A phenylalanine on a target helix sits at the heart of this site, with hydrophobic neighbours beside it and charged residues farther out. It belongs to a DUF86 domain-containing protein from an Actinomycetota bacterium, and a 73-residue minibinder lays two helices against it.

Target sequence: MSWTISELRAELAQGDELMTTAISGGVEAFIANQADQDVVAWRLYRIAEGTCQLASEARGQYPTVAWPELRKLRNRLAHHFRTINPVFIFVYSAMDVPKMRHALRETTAP

Starting binder: MSKEDKLPKLSKEAIALLNKLQDLKQQLKKIAEKGDGPDSEKAYKKIQKQYEEAKDELEDIRKKYLEIDDDDD

Predicted structure:
Amino acid sequence: MSWTISELRAELAQGDELMTTAISGGVEAFIANQADQDVVAWRLYRIAEGTCQLASEARGQYPTVAWPELRKLRNRLAHHFRTINPVFIFVYSAMDVPKMRHALRETTAP
Amino acid sequence: MSKEDKLPKLSKEAIALLNKLQDLKQQLKKIAEKGDGPDSEKAYKKIQKQYEEAKDELEDIRKKYLEIDDDDD
Repeated sequence: MSWTISELRAELAQGDELMTTAISGGVEAFIANQADQDVVAWRLYRIAEGTCQLASEARGQYPTVAWPELRKLRNRLAHHFRTINPVFIFVYSAMDVPKMRHALRETTAP
Repeated sequence: MSKEDKLPKLSKEAIALLNKLQDLKQQLKKIAEKGDGPDSEKAYKKIQKQYEEAKDELEDIRKKYLEIDDDDD
């Protein structure tokens, strides 16, 4: 089923505290904690899948979001989860998710 | 270079940049807490520039990671 921007925003909001908590101890602690890695990987997958399920017109309203890179992330998480590098899912959660959340919270009025 | 050679190097660089960003963030917080002044503003702008540069480096490394882990299928 296709997603709306509101559904993607809801997914981001639901995952925000969980991912923030999971990475709060820093990258070294995160690498040592499989439960935190599982939380982040699952939440990143849900977000990335949502970006892939948006209509292309909805994606066009937010051109600063790195949609093609999110598709690559989704494919990595879906197909290669046994070899996911925890450092890079940490980076996505710490940097790219907040950036996307800010971009999507911006009203695209007109 | 093979995937096995590139991935550990990229991971080490990412960890170093993440630690640098955390340190710079703490420095920015301390400057903001000390209050106003032309010296405080100059120090804040200098550290903020370093923070943004390190963020840009980390984004470049993240993009390289996706290219290496991009599967052949």

Nothing here is measured in a lab: the structures are predicted, and each effect is judged by how the prediction rates the interface. Every swap is made in the binder, on the baseline, meaning the best design so far.

What happens if we combine Ala14→Val, Ile15→Met and Arg62→Met? In the first helix, Ala14 rests on that central target residue, Phe88, and Ile15 meets target Val27, Ile31 and Val87. In the second, Arg62 forms salt bridges with target Glu69 and Asp96 and touches Val91 and Tyr92. The mutant is predicted to impair binding. No reliable pose emerges, so contacts cannot tell us which swap is responsible.

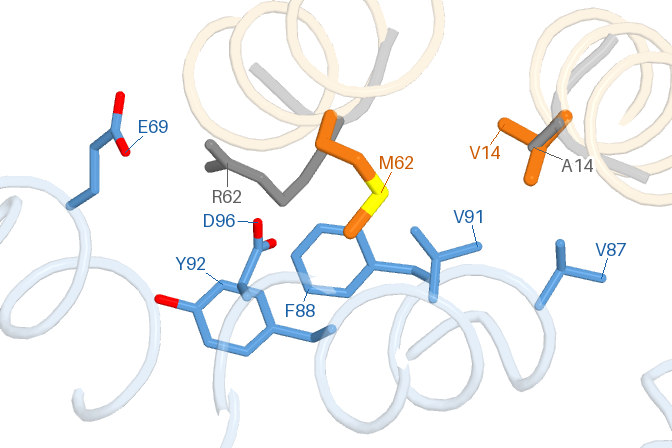
Arg62→Met and Ala14→Val near target Glu69, Phe88 and Asp96, with old side chains gray, new ones orange and target residues blue. The close-ups each come from a single predicted structure, whose polar contacts are dashed; the text follows the consensus of the predictions, so the two can differ.

What about Ser11→Thr, where the first-helix serine hydrogen-bonds to Asn85 in a target loop? This swap is predicted to improve binding, and it joins the baseline. Threonine keeps the hydrogen bond and also touches target Val87, so its extra methyl group probably adds useful packing. Elsewhere, binder Asp69 gains a salt bridge to target Arg76.

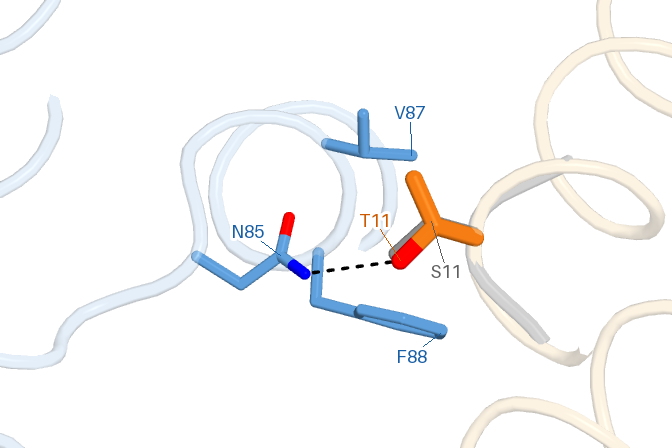
Ser11→Thr beside target Asn85, Val87 and Phe88.

How do Leu21→Phe, Leu58→Ile and Leu66→Gln fare together? Leu21 has no lasting target contact, Leu58 lies against target Val91 and Met95, and Leu66 meets target Glu69 and Lys72, with a backbone hydrogen bond to Arg76. Predicted binding is severely impaired. The model cannot place this mutant with confidence, leaving the cause open.

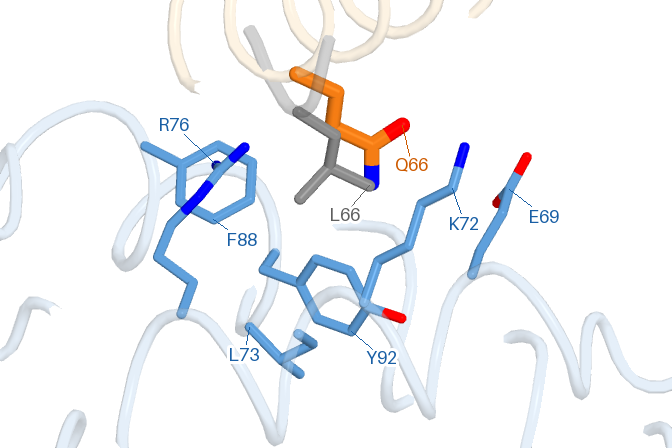
Leu66→Gln among target Glu69, Lys72, Arg76 and Phe88.

Leu10, in the first helix, only grazes target Phe88, so what does Leu10→Arg do? It is predicted to impair binding. The arginine finds no regular partner on the target, and the contacts do not explain the loss.

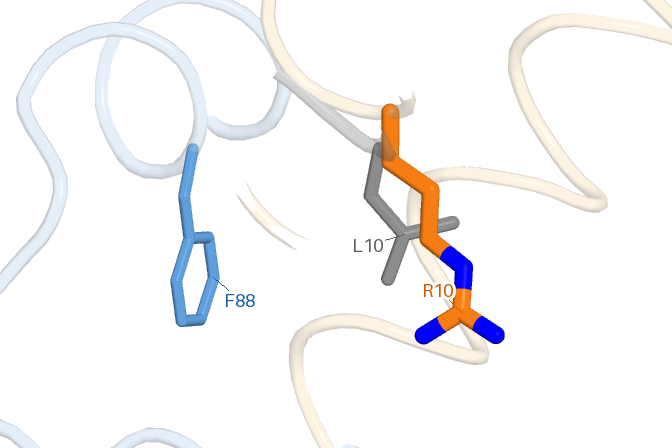
Leu10→Arg next to target Phe88.

What should we expect from Glu59→Arg, Leu66→Tyr and Asp69→Ser, all in the second helix? Glu59 pairs with target Lys99, Leu66 leans on target Glu69 and Lys72, and the binder's Asp69 pairs with target Arg76. Together they are predicted to improve binding greatly, and all three enter the baseline. Tyr66 lies against target Arg76 and Phe88, while Arg59 touches target Met95 despite the like charge of Lys99 nearby. Ser69 makes no lasting contact, but binder Asp70 takes up a salt bridge to Arg76, and binder Tyr65 gains a hydrogen bond to target Asn85. An aromatic ring suits both arginine and phenylalanine neighbours, making Tyr66 a plausible contributor, though no swap is tested alone.

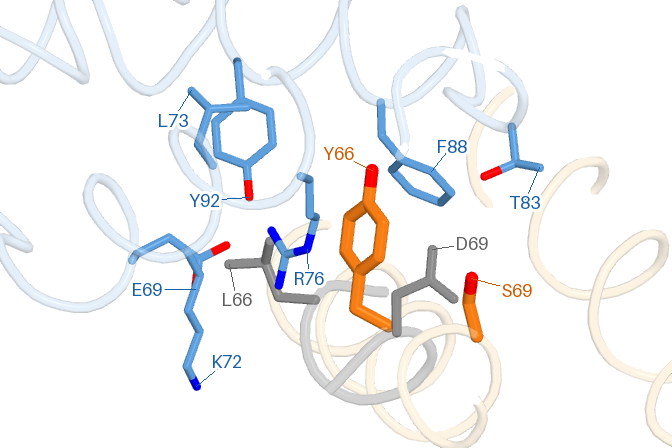
Leu66→Tyr and Asp69→Ser near target Lys72, Arg76, Phe88 and Tyr92.

Where do Leu18→Ile, Asn19→Asp and Arg62→Phe take us? In the first helix, Leu18 covers target Val27, Phe90 and Val91, and Asn19 hydrogen-bonds to target Glu28. Arg62 holds its salt bridges while lying against target Phe88 and Tyr92. The prediction is greatly impaired binding, with no dependable pose. Removing a positive charge and adding a negative one near acidic target residues could both hurt, but that is inference.

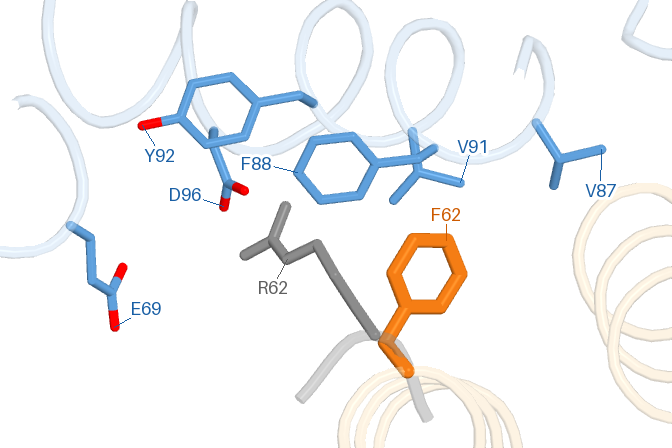
Arg62→Phe among target Glu69, Phe88, Tyr92 and Asp96.

And Leu18→Pro with Arg62→Met and Tyr65→Thr? Leu18 and Arg62 have the contacts just described, and Tyr65 hydrogen-bonds to target Asn85 and rests on Phe88. This mutant is predicted to impair binding sharply. Its placement is uncertain; proline may disrupt the first helix, while the other swaps remove a charge and a ring from the second.

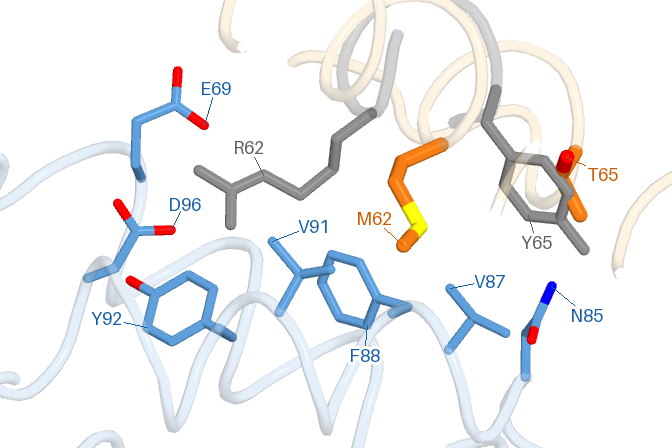
Arg62→Met and Tyr65→Thr near target Glu69, Asn85, Phe88 and Asp96.

What if Leu18→Ile and Arg62→Phe come with Tyr66→Leu, replacing the ring that lies on target Arg76 and Phe88? Binding is predicted to be heavily impaired. Ile18 keeps the leucine's partners, and Phe62 still touches target Phe88 and Tyr92 but cannot form salt bridges. Leu66 returns to target Glu69 and Lys72, and binder Asp70 loses its bridge to Arg76. The damage therefore seems to lie mainly along the second helix.

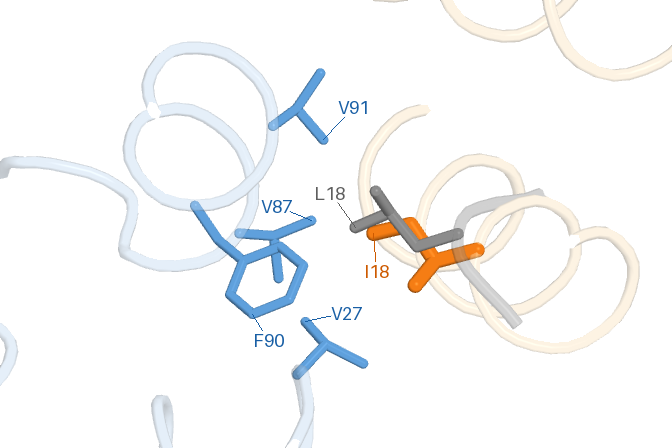
Leu18→Ile beside target Val27, Phe90 and Val91.

What follows from Ile61→Ala, Arg62→Asp and Tyr66→Gly? Ile61 just brushes target Phe88, Arg62 bridges target Glu69 and Asp96, and Tyr66 meets target Arg76 and Phe88. The model predicts greatly impaired binding. The binder shifts, and none of the new residues keeps hold of the target. Aspartate probably repels the acidic pair, while glycine offers no side chain and tends to loosen helices.

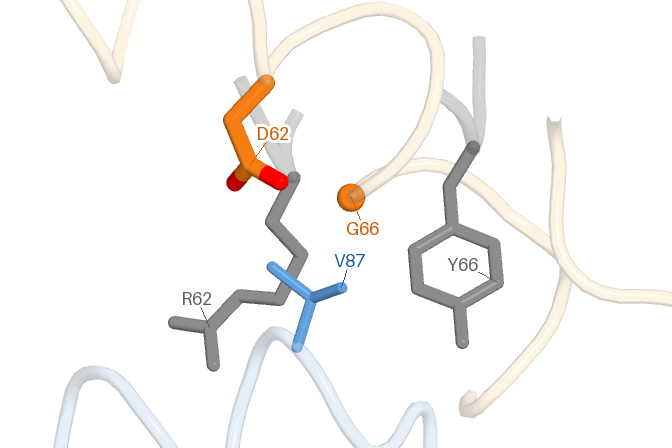
Arg62→Asp and Tyr66→Gly with target Val87, the baseline binder overlaid on the mutant's pose.

How does the interface take Thr11→Tyr, Ile61→Glu and Tyr66→Leu? Thr11 engages target Asn85 and Val87, Ile61 skims target Phe88, and Tyr66 rests on that ring and on Arg76. These swaps are predicted to impair binding severely. There is no trustworthy pose to inspect, so crowding at position 11 and poorer packing around Phe88 remain guesses.

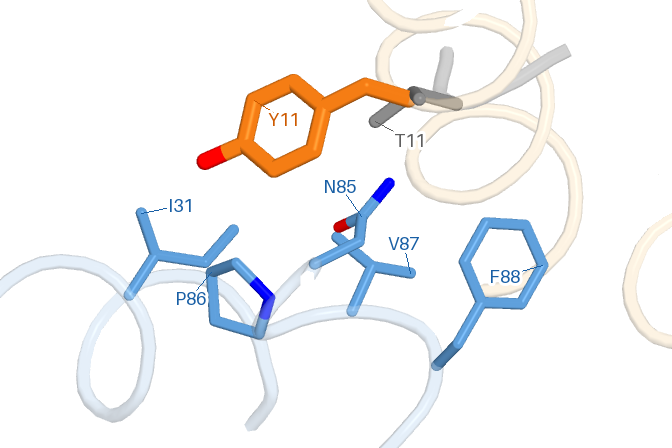
Thr11→Tyr near target Ile31, Asn85, Val87 and Phe88.

What does Leu18→Ala do alone, given that the leucine reaches target Val27, Phe90 and Val91? Predicted binding is essentially unchanged, and the baseline keeps leucine. Alanine still touches Val27 and Phe90; binder Ile15 picks up target Glu28, while binder Thr11 loses target Val87. A large side chain appears dispensable here.

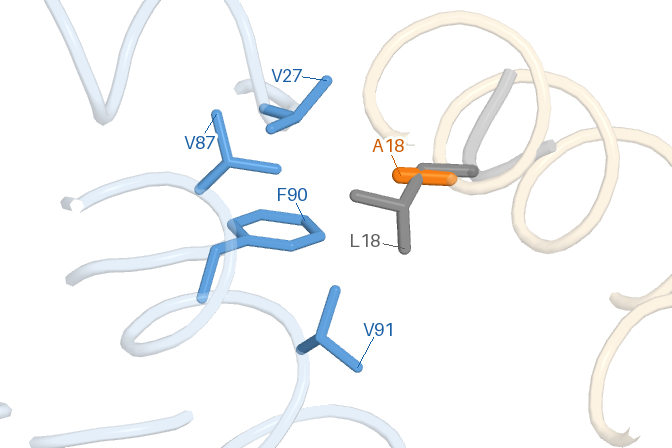
Leu18→Ala facing target Val27, Phe90 and Val91.

What comes of Thr11→Ser, Lys55→Glu and Arg59→Lys? Thr11 contacts target Asn85 and Val87, while Lys55 and Arg59, in the second helix, both touch target Met95, with Arg59 close to target Lys99. The mutant leaves predicted binding about level and is not carried forward. Ser11 keeps the hydrogen bond but loses Val87, Glu55 and Lys59 both stay on Met95, and Glu55 pairs with Lys99. The new salt bridge may offset the lost methyl group, though we cannot separate the effects.

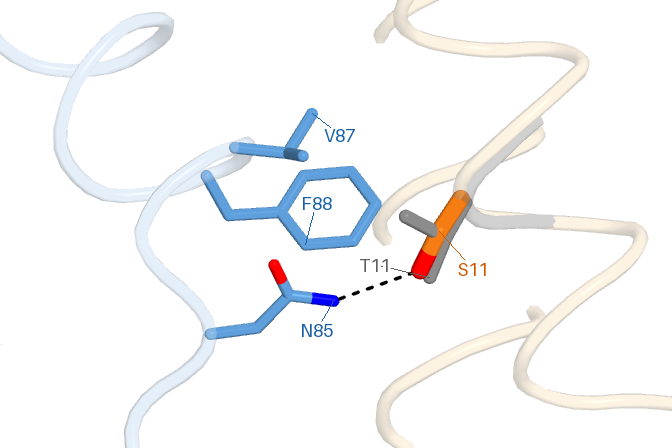
Thr11→Ser beside target Asn85, Val87 and Phe88.

Leu58 sits against target Val91 and Met95, so how does Leu58→Asn turn out? This single swap is predicted to impair binding greatly. Asparagine retains Met95 but loses Val91, and binder Ile61 settles onto target Phe88. A polar amide probably fits this oily patch badly, giving up water without finding hydrogen-bond partners.

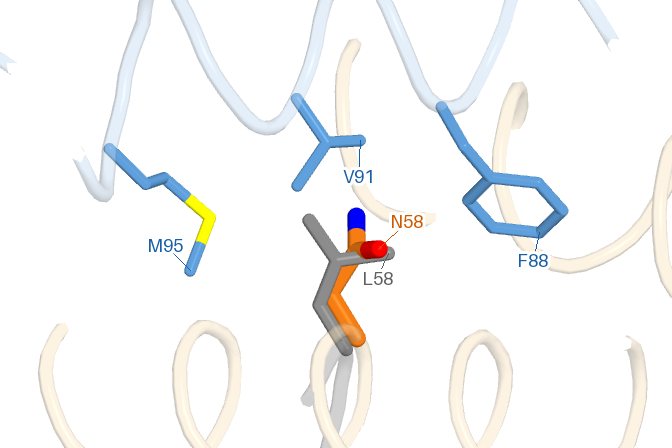
Leu58→Asn near target Phe88, Val91 and Met95.

What about Arg62→Met by itself, where arginine pairs with target Glu69 and Asp96 and lies along Phe88 and Tyr92? Predicted binding is strongly impaired. Methionine touches target Phe88 and Val91, but the salt bridges vanish. So do the hydrogen bond from binder Tyr65 to target Asn85 and the bridge from binder Asp70 to target Arg76. Hydrophobic packing apparently cannot replace the charge, which may also hold the rest of the helix in register.

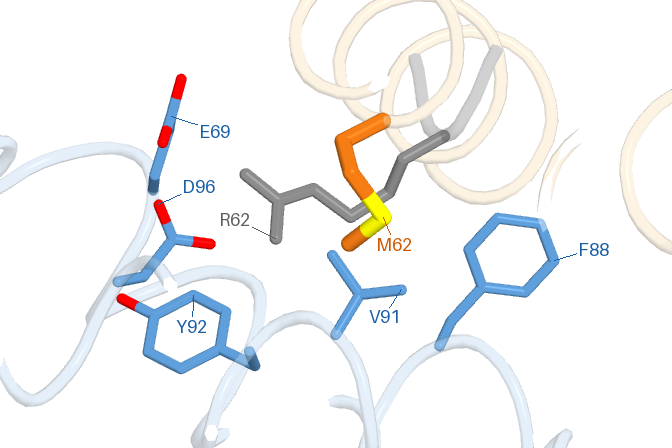
Arg62→Met among target Glu69, Phe88, Val91 and Asp96.

What do we get from Asn19→Tyr, Arg62→Leu and Tyr66→Glu? Asn19 hydrogen-bonds to target Glu28, Arg62 serves the target's acidic pair, and Tyr66 covers target Arg76 and Phe88. The combination is predicted to impair binding by a wide margin. Tyr19 keeps the bond to Glu28, but Leu62 touches only Phe88, and Glu66 trades the ring's contacts for a hydrogen bond to target Tyr92. Losing the arginine could well be enough, although the other swaps may contribute.

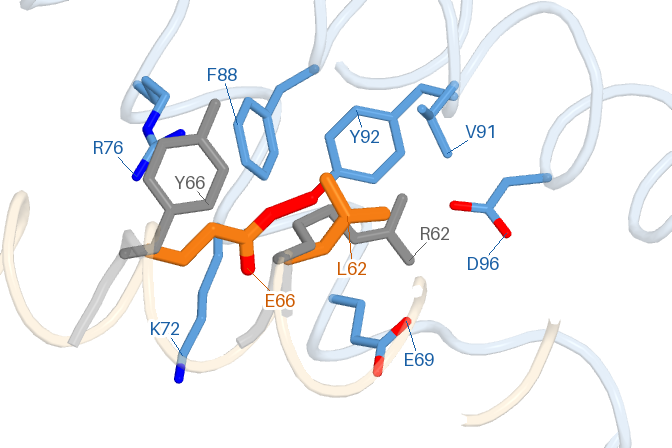
Arg62→Leu and Tyr66→Glu near target Glu69, Arg76, Phe88 and Tyr92.

How do Leu10→Phe, Arg59→Glu and Arg62→His play out? Leu10 now has no consistent target contact, Arg59 touches target Met95 near Lys99, and Arg62 bridges target Glu69 and Asp96. The model expects binding to be greatly impaired. Phe10 finds no partner, Glu59 pairs with Lys99, and His62 hydrogen-bonds to Asp96 while touching target Phe88, Val91 and Tyr92. Binder Tyr65 and Tyr66 lose target Asn85 and Arg76, respectively. Histidine, shorter and mostly neutral, probably cannot stand in for arginine.

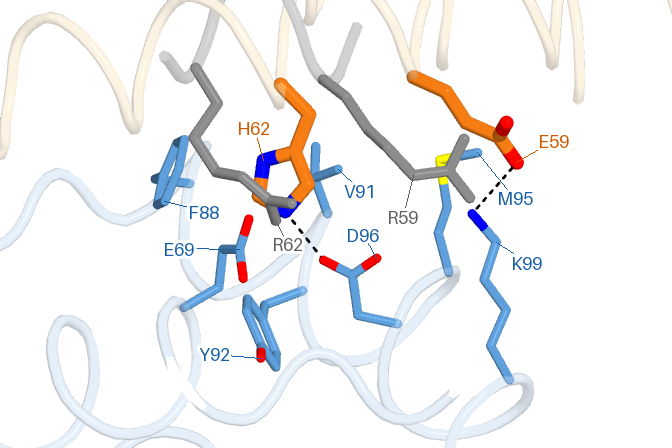
Arg62→His and Arg59→Glu near target Glu69, Met95, Asp96 and Lys99.

The best design overall carries Ser11→Thr, Glu59→Arg, Leu66→Tyr and Asp69→Ser. Its interface is confidently modelled, and it is predicted to bind far better than the start.

Final binder: MSKEDKLPKLTKEAIALLNKLQDLKQQLKKIAEKGDGPDSEKAYKKIQKQYEEAKDELRDIRKKYYEISDDDD

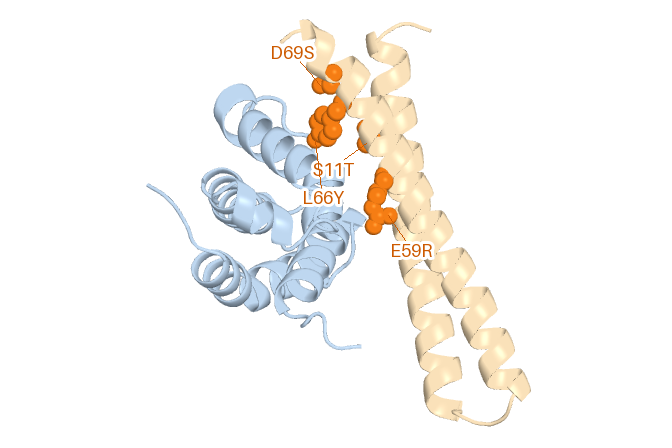
The whole final complex, with the target pale blue, the binder pale orange and the side chains that differ from the start as orange spheres.

So what does this target want from a binder? The predictions favor arginine at binder position 62, reaching target Glu69 and Asp96, and a hydrophobic leucine at 58, against target Val91 and Met95. They also favor threonine at 11, which combines a hydrogen bond to target Asn85 with packing against Val87. Single swaps support each of these. Tyrosines at 65 and 66 around target Phe88, with binder Asp70 paired to target Arg76, belong to the favored arrangement too, though their individual worth is untested. Binder position 18 tolerates alanine, and 55 and 59 seem open to other long, charged side chains. The predictions argue against arginine at 10, a polar amide at 58 and giving up the arginine at 62, even for a side chain that still packs against the target.